Target, a DUF4326 domain-containing protein: MPERIQRKRSKGWRMPEGAIYVGRPSKWGSPFVVGAVADRRYMGLVEQLVIYDRAHSVELYRDWLMNPVTCFMTGFYAMHPKLLDLTELRGHDLVCWCPLDQPCHADVLLELANGDH

Starting nanobody, numbered sequentially along the chain: EVQLAESGGGLVEPGGSLRLSCAASGRTDDIYIMGWGRQAPGKQRELVATISDDGYTAYVDSVKGRFTISRDNAKNTVYLQMNSLKPEDTAVYYCNAENLVDGEFEPDSWGQGTQVTVSS

The two are predicted to dock like this:
Amino acid sequence: MPERIQRKRSKGWRMPEGAIYVGRPSKWGSPFVVGAVADRRYMGLVEQLVIYDRAHSVELYRDWLMNPVTCFMTGFYAMHPKLLDLTELRGHDLVCWCPLDQPCHADVLLELANGDH
Amino acid sequence: EVQLAESGGGLVEPGGSLRLSCAASGRTDDIYIMGWGRQAPGKQRELVATISDDGYTAYVDSVKGRFTISRDNAKNTVYLQMNSLKPEDTAVYYCNAENLVDGEFEPDSWGQGTQVTVSS
Repeated sequence: MPERIQRKRSKGWRMPEGAIYVGRPSKWGSPFVVGAVADRRYMGLVEQLVIYDRAHSVELYRDWLMNPVTCFMTGFYAMHPKLLDLTELRGHDLVCWCPLDQPCHADVLLELANGDH
Repeated sequence: EVQLAESGGGLVEPGGSLRLSCAASGRTDDIYIMGWGRQAPGKQRELVATISDDGYTAYVDSVKGRFTISRDNAKNTVYLQMNSLKPEDTAVYYCNAENLVDGEFEPDSWGQGTQVTVSS
């Protein structure tokens, strides 16, 4: 089953064959950085949200991918969800920098790419 | 704190070239991503190009093939070579940097910007 793999800066670490890097600045990278501000657009209203922890960041990422009526703008790395083709990730282990014992946007990608959700 | 100093902006004719530079100083040990954004009058700031410390690059579609981002990690400096410039490229160009600390990205740092004007 596809799994999340933590990328390391240690000497000798190499991307496993067939794995896909999903961190920033790739198109899969989360625009919801802890400590940053996200502009949420809903029903013509724009409000600023401060992203306060990893779980909050992951919740925003899930909402952004799944709910087209809620639109977020964060920094320059955000993409509109309609431009992402999750089938590209199906069956691949996903690599990001997040520790494996912490919430990560790659967990959302694994779920959505490999499930019937 | 990371401080960013841009240079290389100016006035150029359509079809011309410019090379932007941005040097990072201060607490630079954890900089993972460096890049360039731009803001034209009356428009929102937009991504132009980014580069990670291991060489992964990304470009907005409107500049692909014309702009090249590069980076000197030893100098904490990022460059943007802009060729085949168009009037639509007229904007203030901002350098940015993003730290990665213990597997976690931190909010971006931004420079003060350098004006690029493309007109006949």

All structures and binding outcomes here were computed, and none was measured.

## Variant 1

Mutating D to Y at position 54 sharply reduced predicted affinity relative to the starting design. This CDR2 aspartate had formed a salt bridge with target R7, and the variant could not be placed reliably. Tyrosine has no charge to offer arginine, which probably explains the loss. The starting design remained the parent.

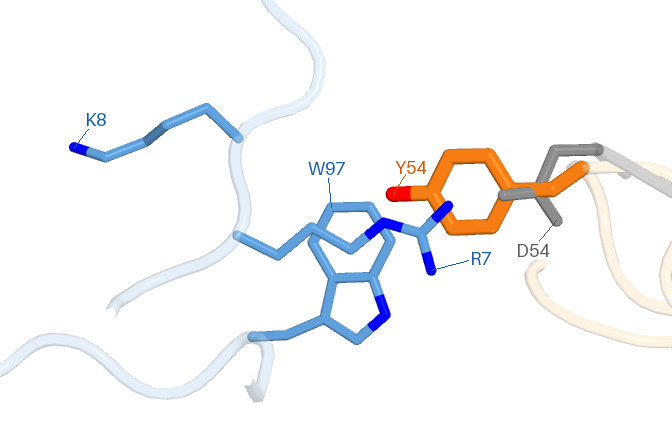
D to Y at position 54, laid onto the parent's pose near target R7, K8 and W97, with the old side chain gray, the new one orange and target residues blue. Here and below, any dashes link polar atoms that lie close in one sampled model; some don't hold up in repeat predictions, and the text doesn't count them.

## Variant 2

With G to Y at position 103, predicted recognition improved. The CDR3 glycine had only grazed the target. Tyrosine packed against target K8, W97 and P99, and its backbone hydrogen-bonded to target R54. A broad ring probably filled space that glycine left empty. This variant became the parent.

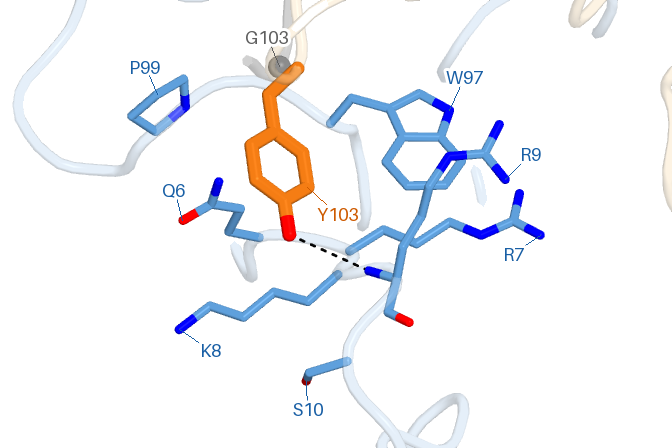
G to Y at position 103, with target K8, R9, W97 and P99.

## Variant 3

Introducing Y to L at position 56 and A to L at position 58 raised predicted affinity. In CDR2, L56 kept the tyrosine's contacts with target P25 and S26 and added Y21. Where alanine had just brushed target P25, L58 packed against it and target Y77. Binder S52 also settled against that proline.

Leucines plausibly suited this patch of nonpolar rings, though neither was tested alone. Both were carried forward.

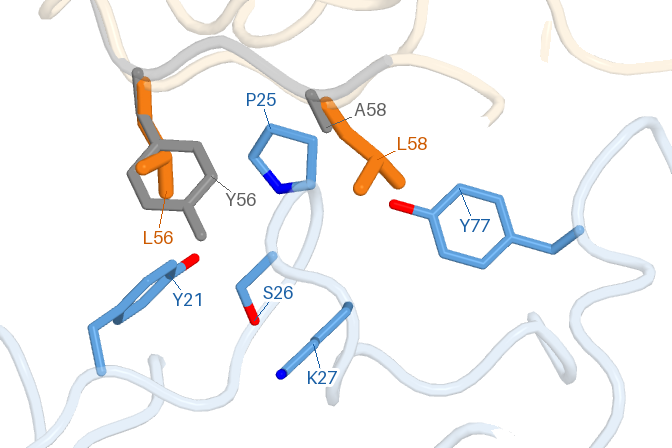
Y to L at position 56 and A to L at position 58, with target Y21, P25, S26 and Y77.

## Variant 4

Carrying E to Q at position 98 and E to K at position 104, the modelled complex appeared more stable than the parent's. Both CDR3 glutamates gave up salt bridges. Q98 instead hydrogen-bonded to target R24, which gained a salt bridge with binder D108. K104 still packed against target R54 and also reached V34.

Elsewhere, binder L58 traded target Y77 for S26, R45 left target F76, and Y103 lost its backbone bond to target R54. The new pairing and packing may have outweighed these losses, but neither mutation could be credited alone. Both entered the parent.

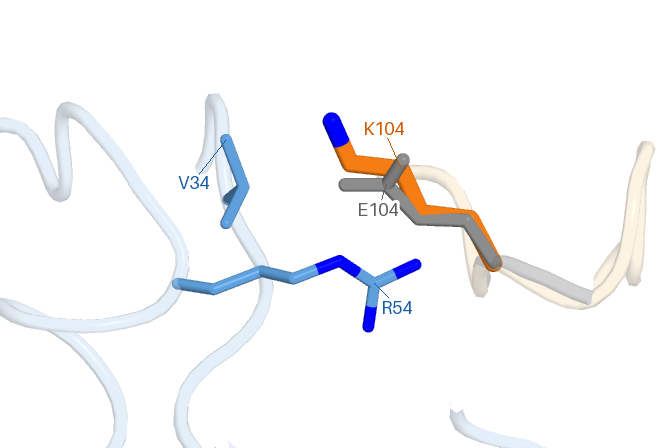
E to K at position 104, with target V34 and R54.

## Variant 5

In silico, affinity fell steeply with L to Y at position 56 and Y to I at position 103. No dependable pose emerged. L56 had rested on target Y21 and P25, while Y103 had packed on target K8 and W97 and hydrogen-bonded to the R9 backbone. Earlier designs had tolerated Y56, making position 103 the likelier cause. The parent was kept.

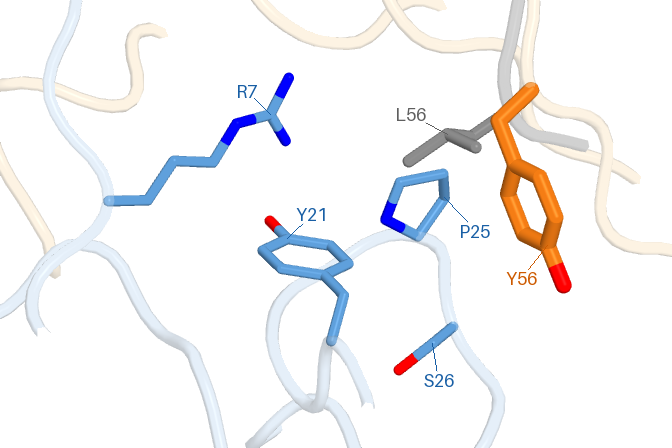
L to Y at position 56, laid onto the parent's pose beside target Y21, P25 and S26.

## Variant 6

With L to Q at position 100 and E to Q at position 106, predicted recognition deteriorated greatly, leaving the pose uncertain. In CDR3, L100 had packed on target W97, whereas E106 only skimmed target V33. A polar amide may have been a poor partner for tryptophan, although the lost charge could also have mattered. Neither mutation was retained.

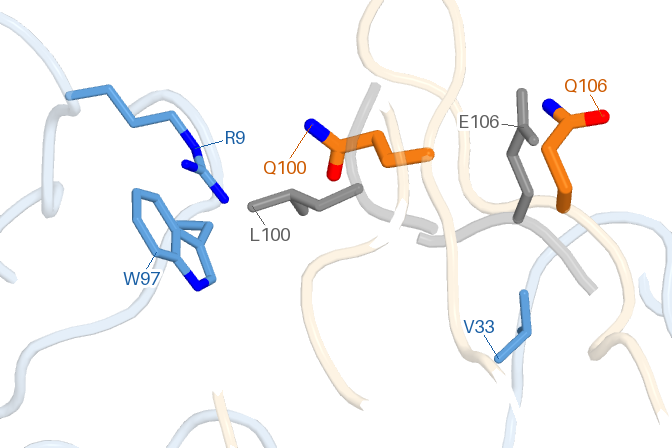
L to Q at position 100 and E to Q at position 106, laid onto the parent's pose with target V33 and W97.

## Variant 7

Introducing S to L at position 52 and K to W at position 104 lowered predicted affinity substantially. L52 still touched target P25. W104 kept target R54 and exchanged V34 for C98, P99 and Q102, while binder Y103 gained target P99.

However, binder D54 lost its salt bridge to target R7, and L56 left target Y21 and P25. The added bulk may have unseated CDR2. The parent stood.

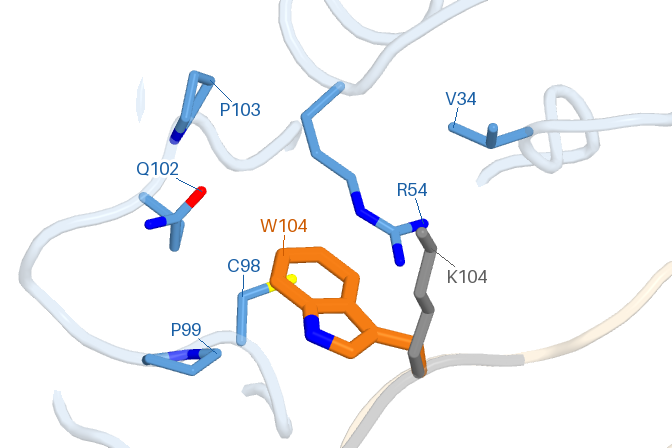
K to W at position 104, with target V34, R54, C98, P99 and Q102.

## Variant 8

Carrying E to F at position 106, the modelled complex appeared less stable. Like glutamate, phenylalanine made only marginal contact with target V33. Binder Y103 lost its hydrogen bond to the target R9 backbone, and K104 came off target R54. This suggested an indirect effect on CDR3, and the mutation was dropped.

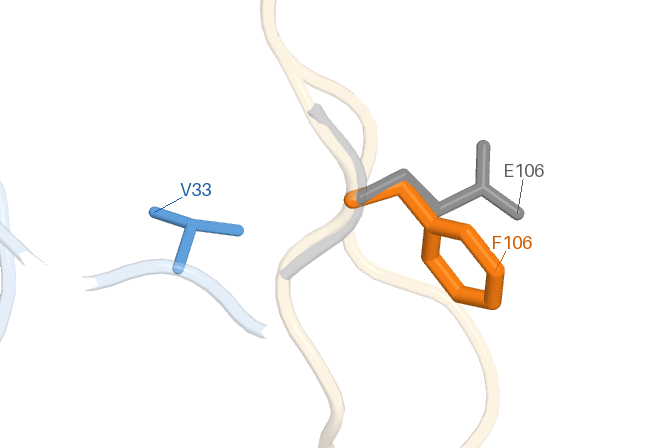
E to F at position 106, with target V33.

## Variant 9

Computed affinity declined far below the parent's with D to V at position 54 and L to I at position 100. The binding geometry was unresolved. Valine could not replace the salt bridge to target R7, echoing variant 1. Isoleucine's different branching might also have fitted target W97 poorly, but that was not isolated. Both were discarded.

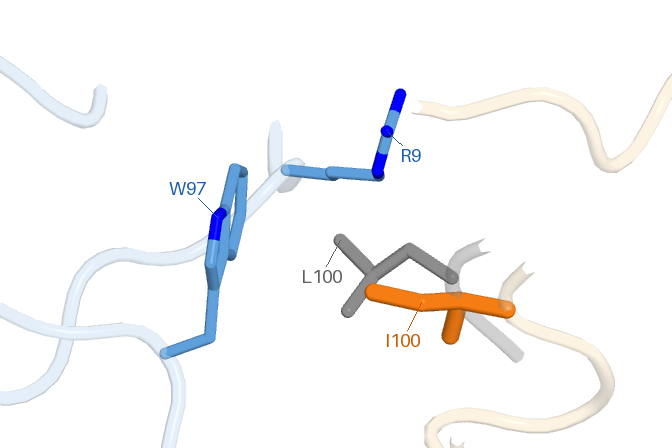
L to I at position 100, laid onto the parent's pose with target R9 and W97.

## Variant 10

With L to R at position 58 and E to M at position 106, predicted recognition became much poorer. The binder shifted: R58 lay against target V69, whereas leucine had covered target P25, S26 and K27. M106 found no lasting contact. Binder D53 lost its salt bridge to target R9, and K104 left target V34 and R54. Repulsion between R58 and target K27 may have contributed. The parent was unchanged.

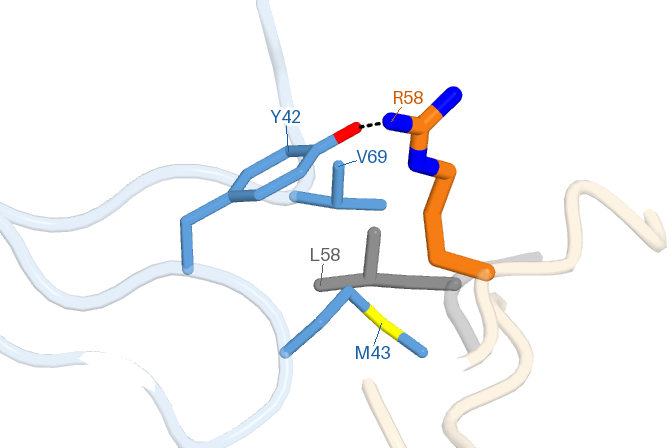
L to R at position 58, with the old binder laid onto the new pose near target Y42, M43 and V69.

## Variant 11

Introducing Y to D at position 32 greatly lowered predicted affinity, and no credible pose was found. This CDR1 tyrosine had hydrogen-bonded to target R7 and packed on W97. Although its charge could suit arginine, aspartate probably lacked the reach and ring surface for both jobs. Y32 stayed.

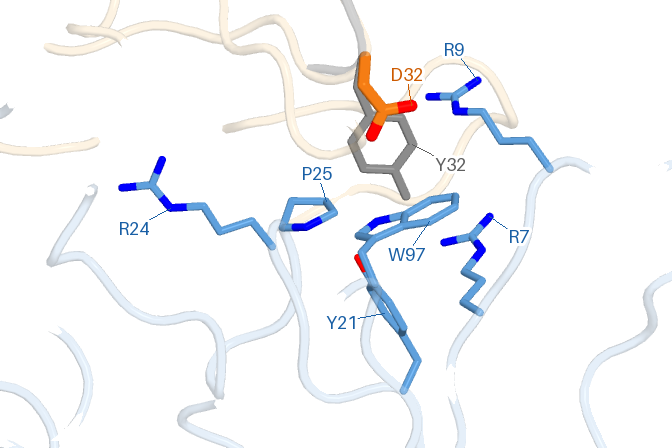
Y to D at position 32, laid onto the parent's pose with target R7, R9 and W97.

## Variant 12

Carrying Y to D at position 103 and K to I at position 104, the modelled complex appeared far less stable. D103 kept target W97 and hydrogen-bonded to Q6, but lost K8 and the R9 backbone. I104 left target V34 and scarcely met R54, while binder I33 lost target P25. The shorter side chains apparently covered too little of this surface. Neither was kept.

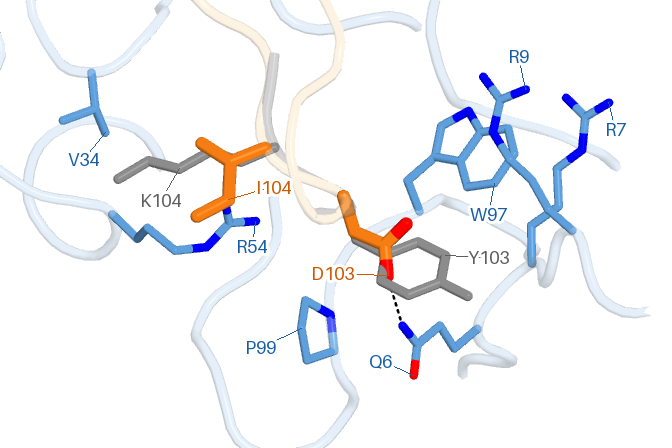
Y to D at position 103 and K to I at position 104, with target Q6, R9, V34, R54 and W97.

## Variant 13

In silico, affinity dropped heavily with L to P at position 100 and D to G at position 108. The pose could not be trusted. L100 had lain against target W97, and D108 had paired with target R24 and packed on F76. Besides removing those side chains, proline and glycine may have reshaped CDR3. The parent was retained.

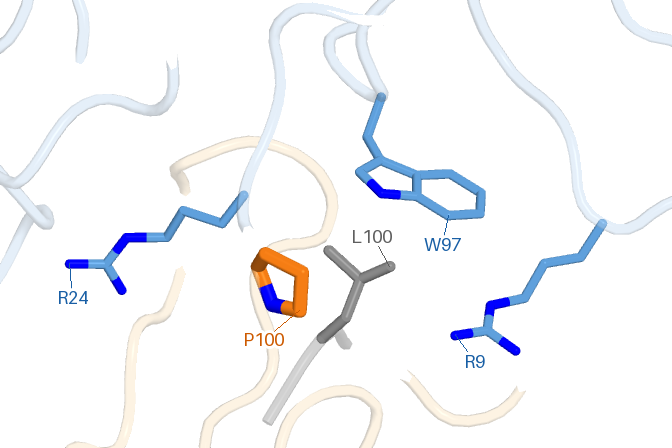
L to P at position 100, laid onto the parent's pose with target R9, R24 and W97.

## Variant 14

With D to R at position 53 and D to L at position 54, predicted recognition deteriorated severely, without a convincing pose. The aspartates had paired with target R9 and R7, respectively. Removing both acids and adding a positive charge probably turned attraction into repulsion. Both aspartates stayed.

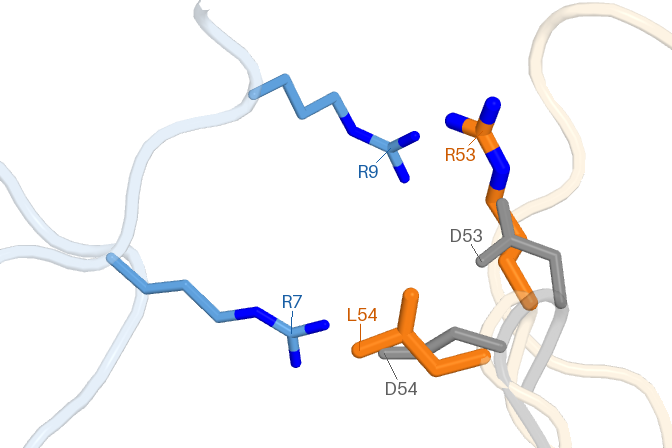
D to R at position 53 and D to L at position 54, laid onto the parent's pose with target R7 and R9.

## Variant 15

Introducing S to Y at position 52 and T to I at position 57 cut predicted affinity sharply and left the binder's placement unclear. S52 had packed on target P25, which T57 only grazed. As in variant 7, a larger residue at 52 may have crowded CDR2, though neither variant isolated this. The parent stood.

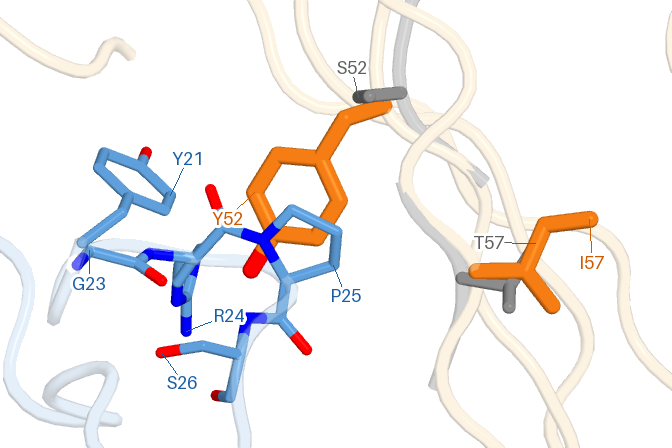
S to Y at position 52 and T to I at position 57, laid onto the parent's pose with target Y21, R24 and P25.

## Variant 16

Carrying Y to F at position 32 and D to L at position 53, the modelled complex appeared much less stable and had no well-defined pose. Phenylalanine kept a ring for target W97 but lacked the hydroxyl to bond with R7. Leucine could not form the salt bridge to target R9. Either loss might have sufficed, and neither mutation was adopted.

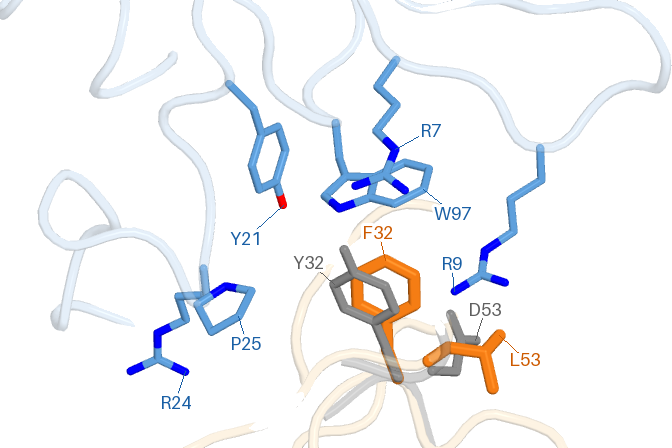
Y to F at position 32 and D to L at position 53, laid onto the parent's pose with target R7, R9 and W97.

## The resulting design

Variant 4 was the best overall, with a confidently modelled interface and predicted binding far better than the starting design's. It carried L56, L58, Q98, Y103 and K104.

Final sequence: EVQLAESGGGLVEPGGSLRLSCAASGRTDDIYIMGWGRQAPGKQRELVATISDDGLTLYVDSVKGRFTISRDNAKNTVYLQMNSLKPEDTAVYYCNAQNLVDYKFEPDSWGQGTQVTVSS

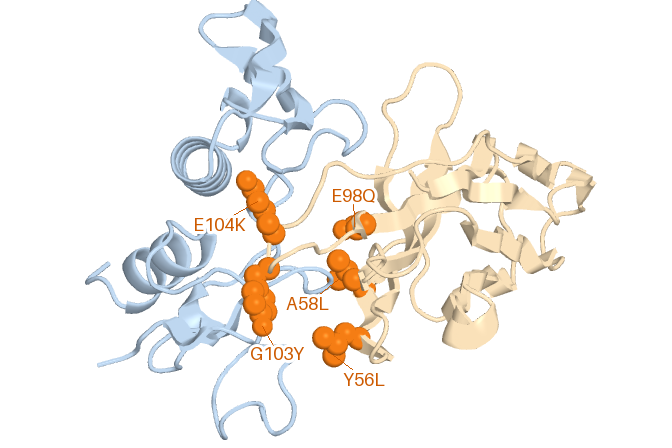
The final complex, with the target pale blue, the binder pale orange and side chains that differ from the start as orange spheres.

## What the predictions favored

The predictions favored acids at binder positions 53 and 54, facing target R9 and R7, and a tyrosine at 32 linking target R7 and W97. Binder Y103, L100 and F105 supplied further aromatic and aliphatic packing around that tryptophan. Around target P25, the preferred arrangement was a small residue at 52, isoleucine at 33 and leucines at 56 and 58.

Not every target arginine needed its original acid. Target R24 was served by binder Q98 and D108, and target R54 accepted packing from binder K104. Binder P107 on target G35 and A36, and framework L47 on target Y77, completed the interface but were never varied.

The predictions argued against removing the CDR2 acids, replacing either key tyrosine, disturbing L100, enlarging position 52 or putting arginine at 58. Even the peripheral E106 was better left alone. Only the cautions at positions 32, 54 and 106 had direct support from single replacements; the others rested on paired mutations.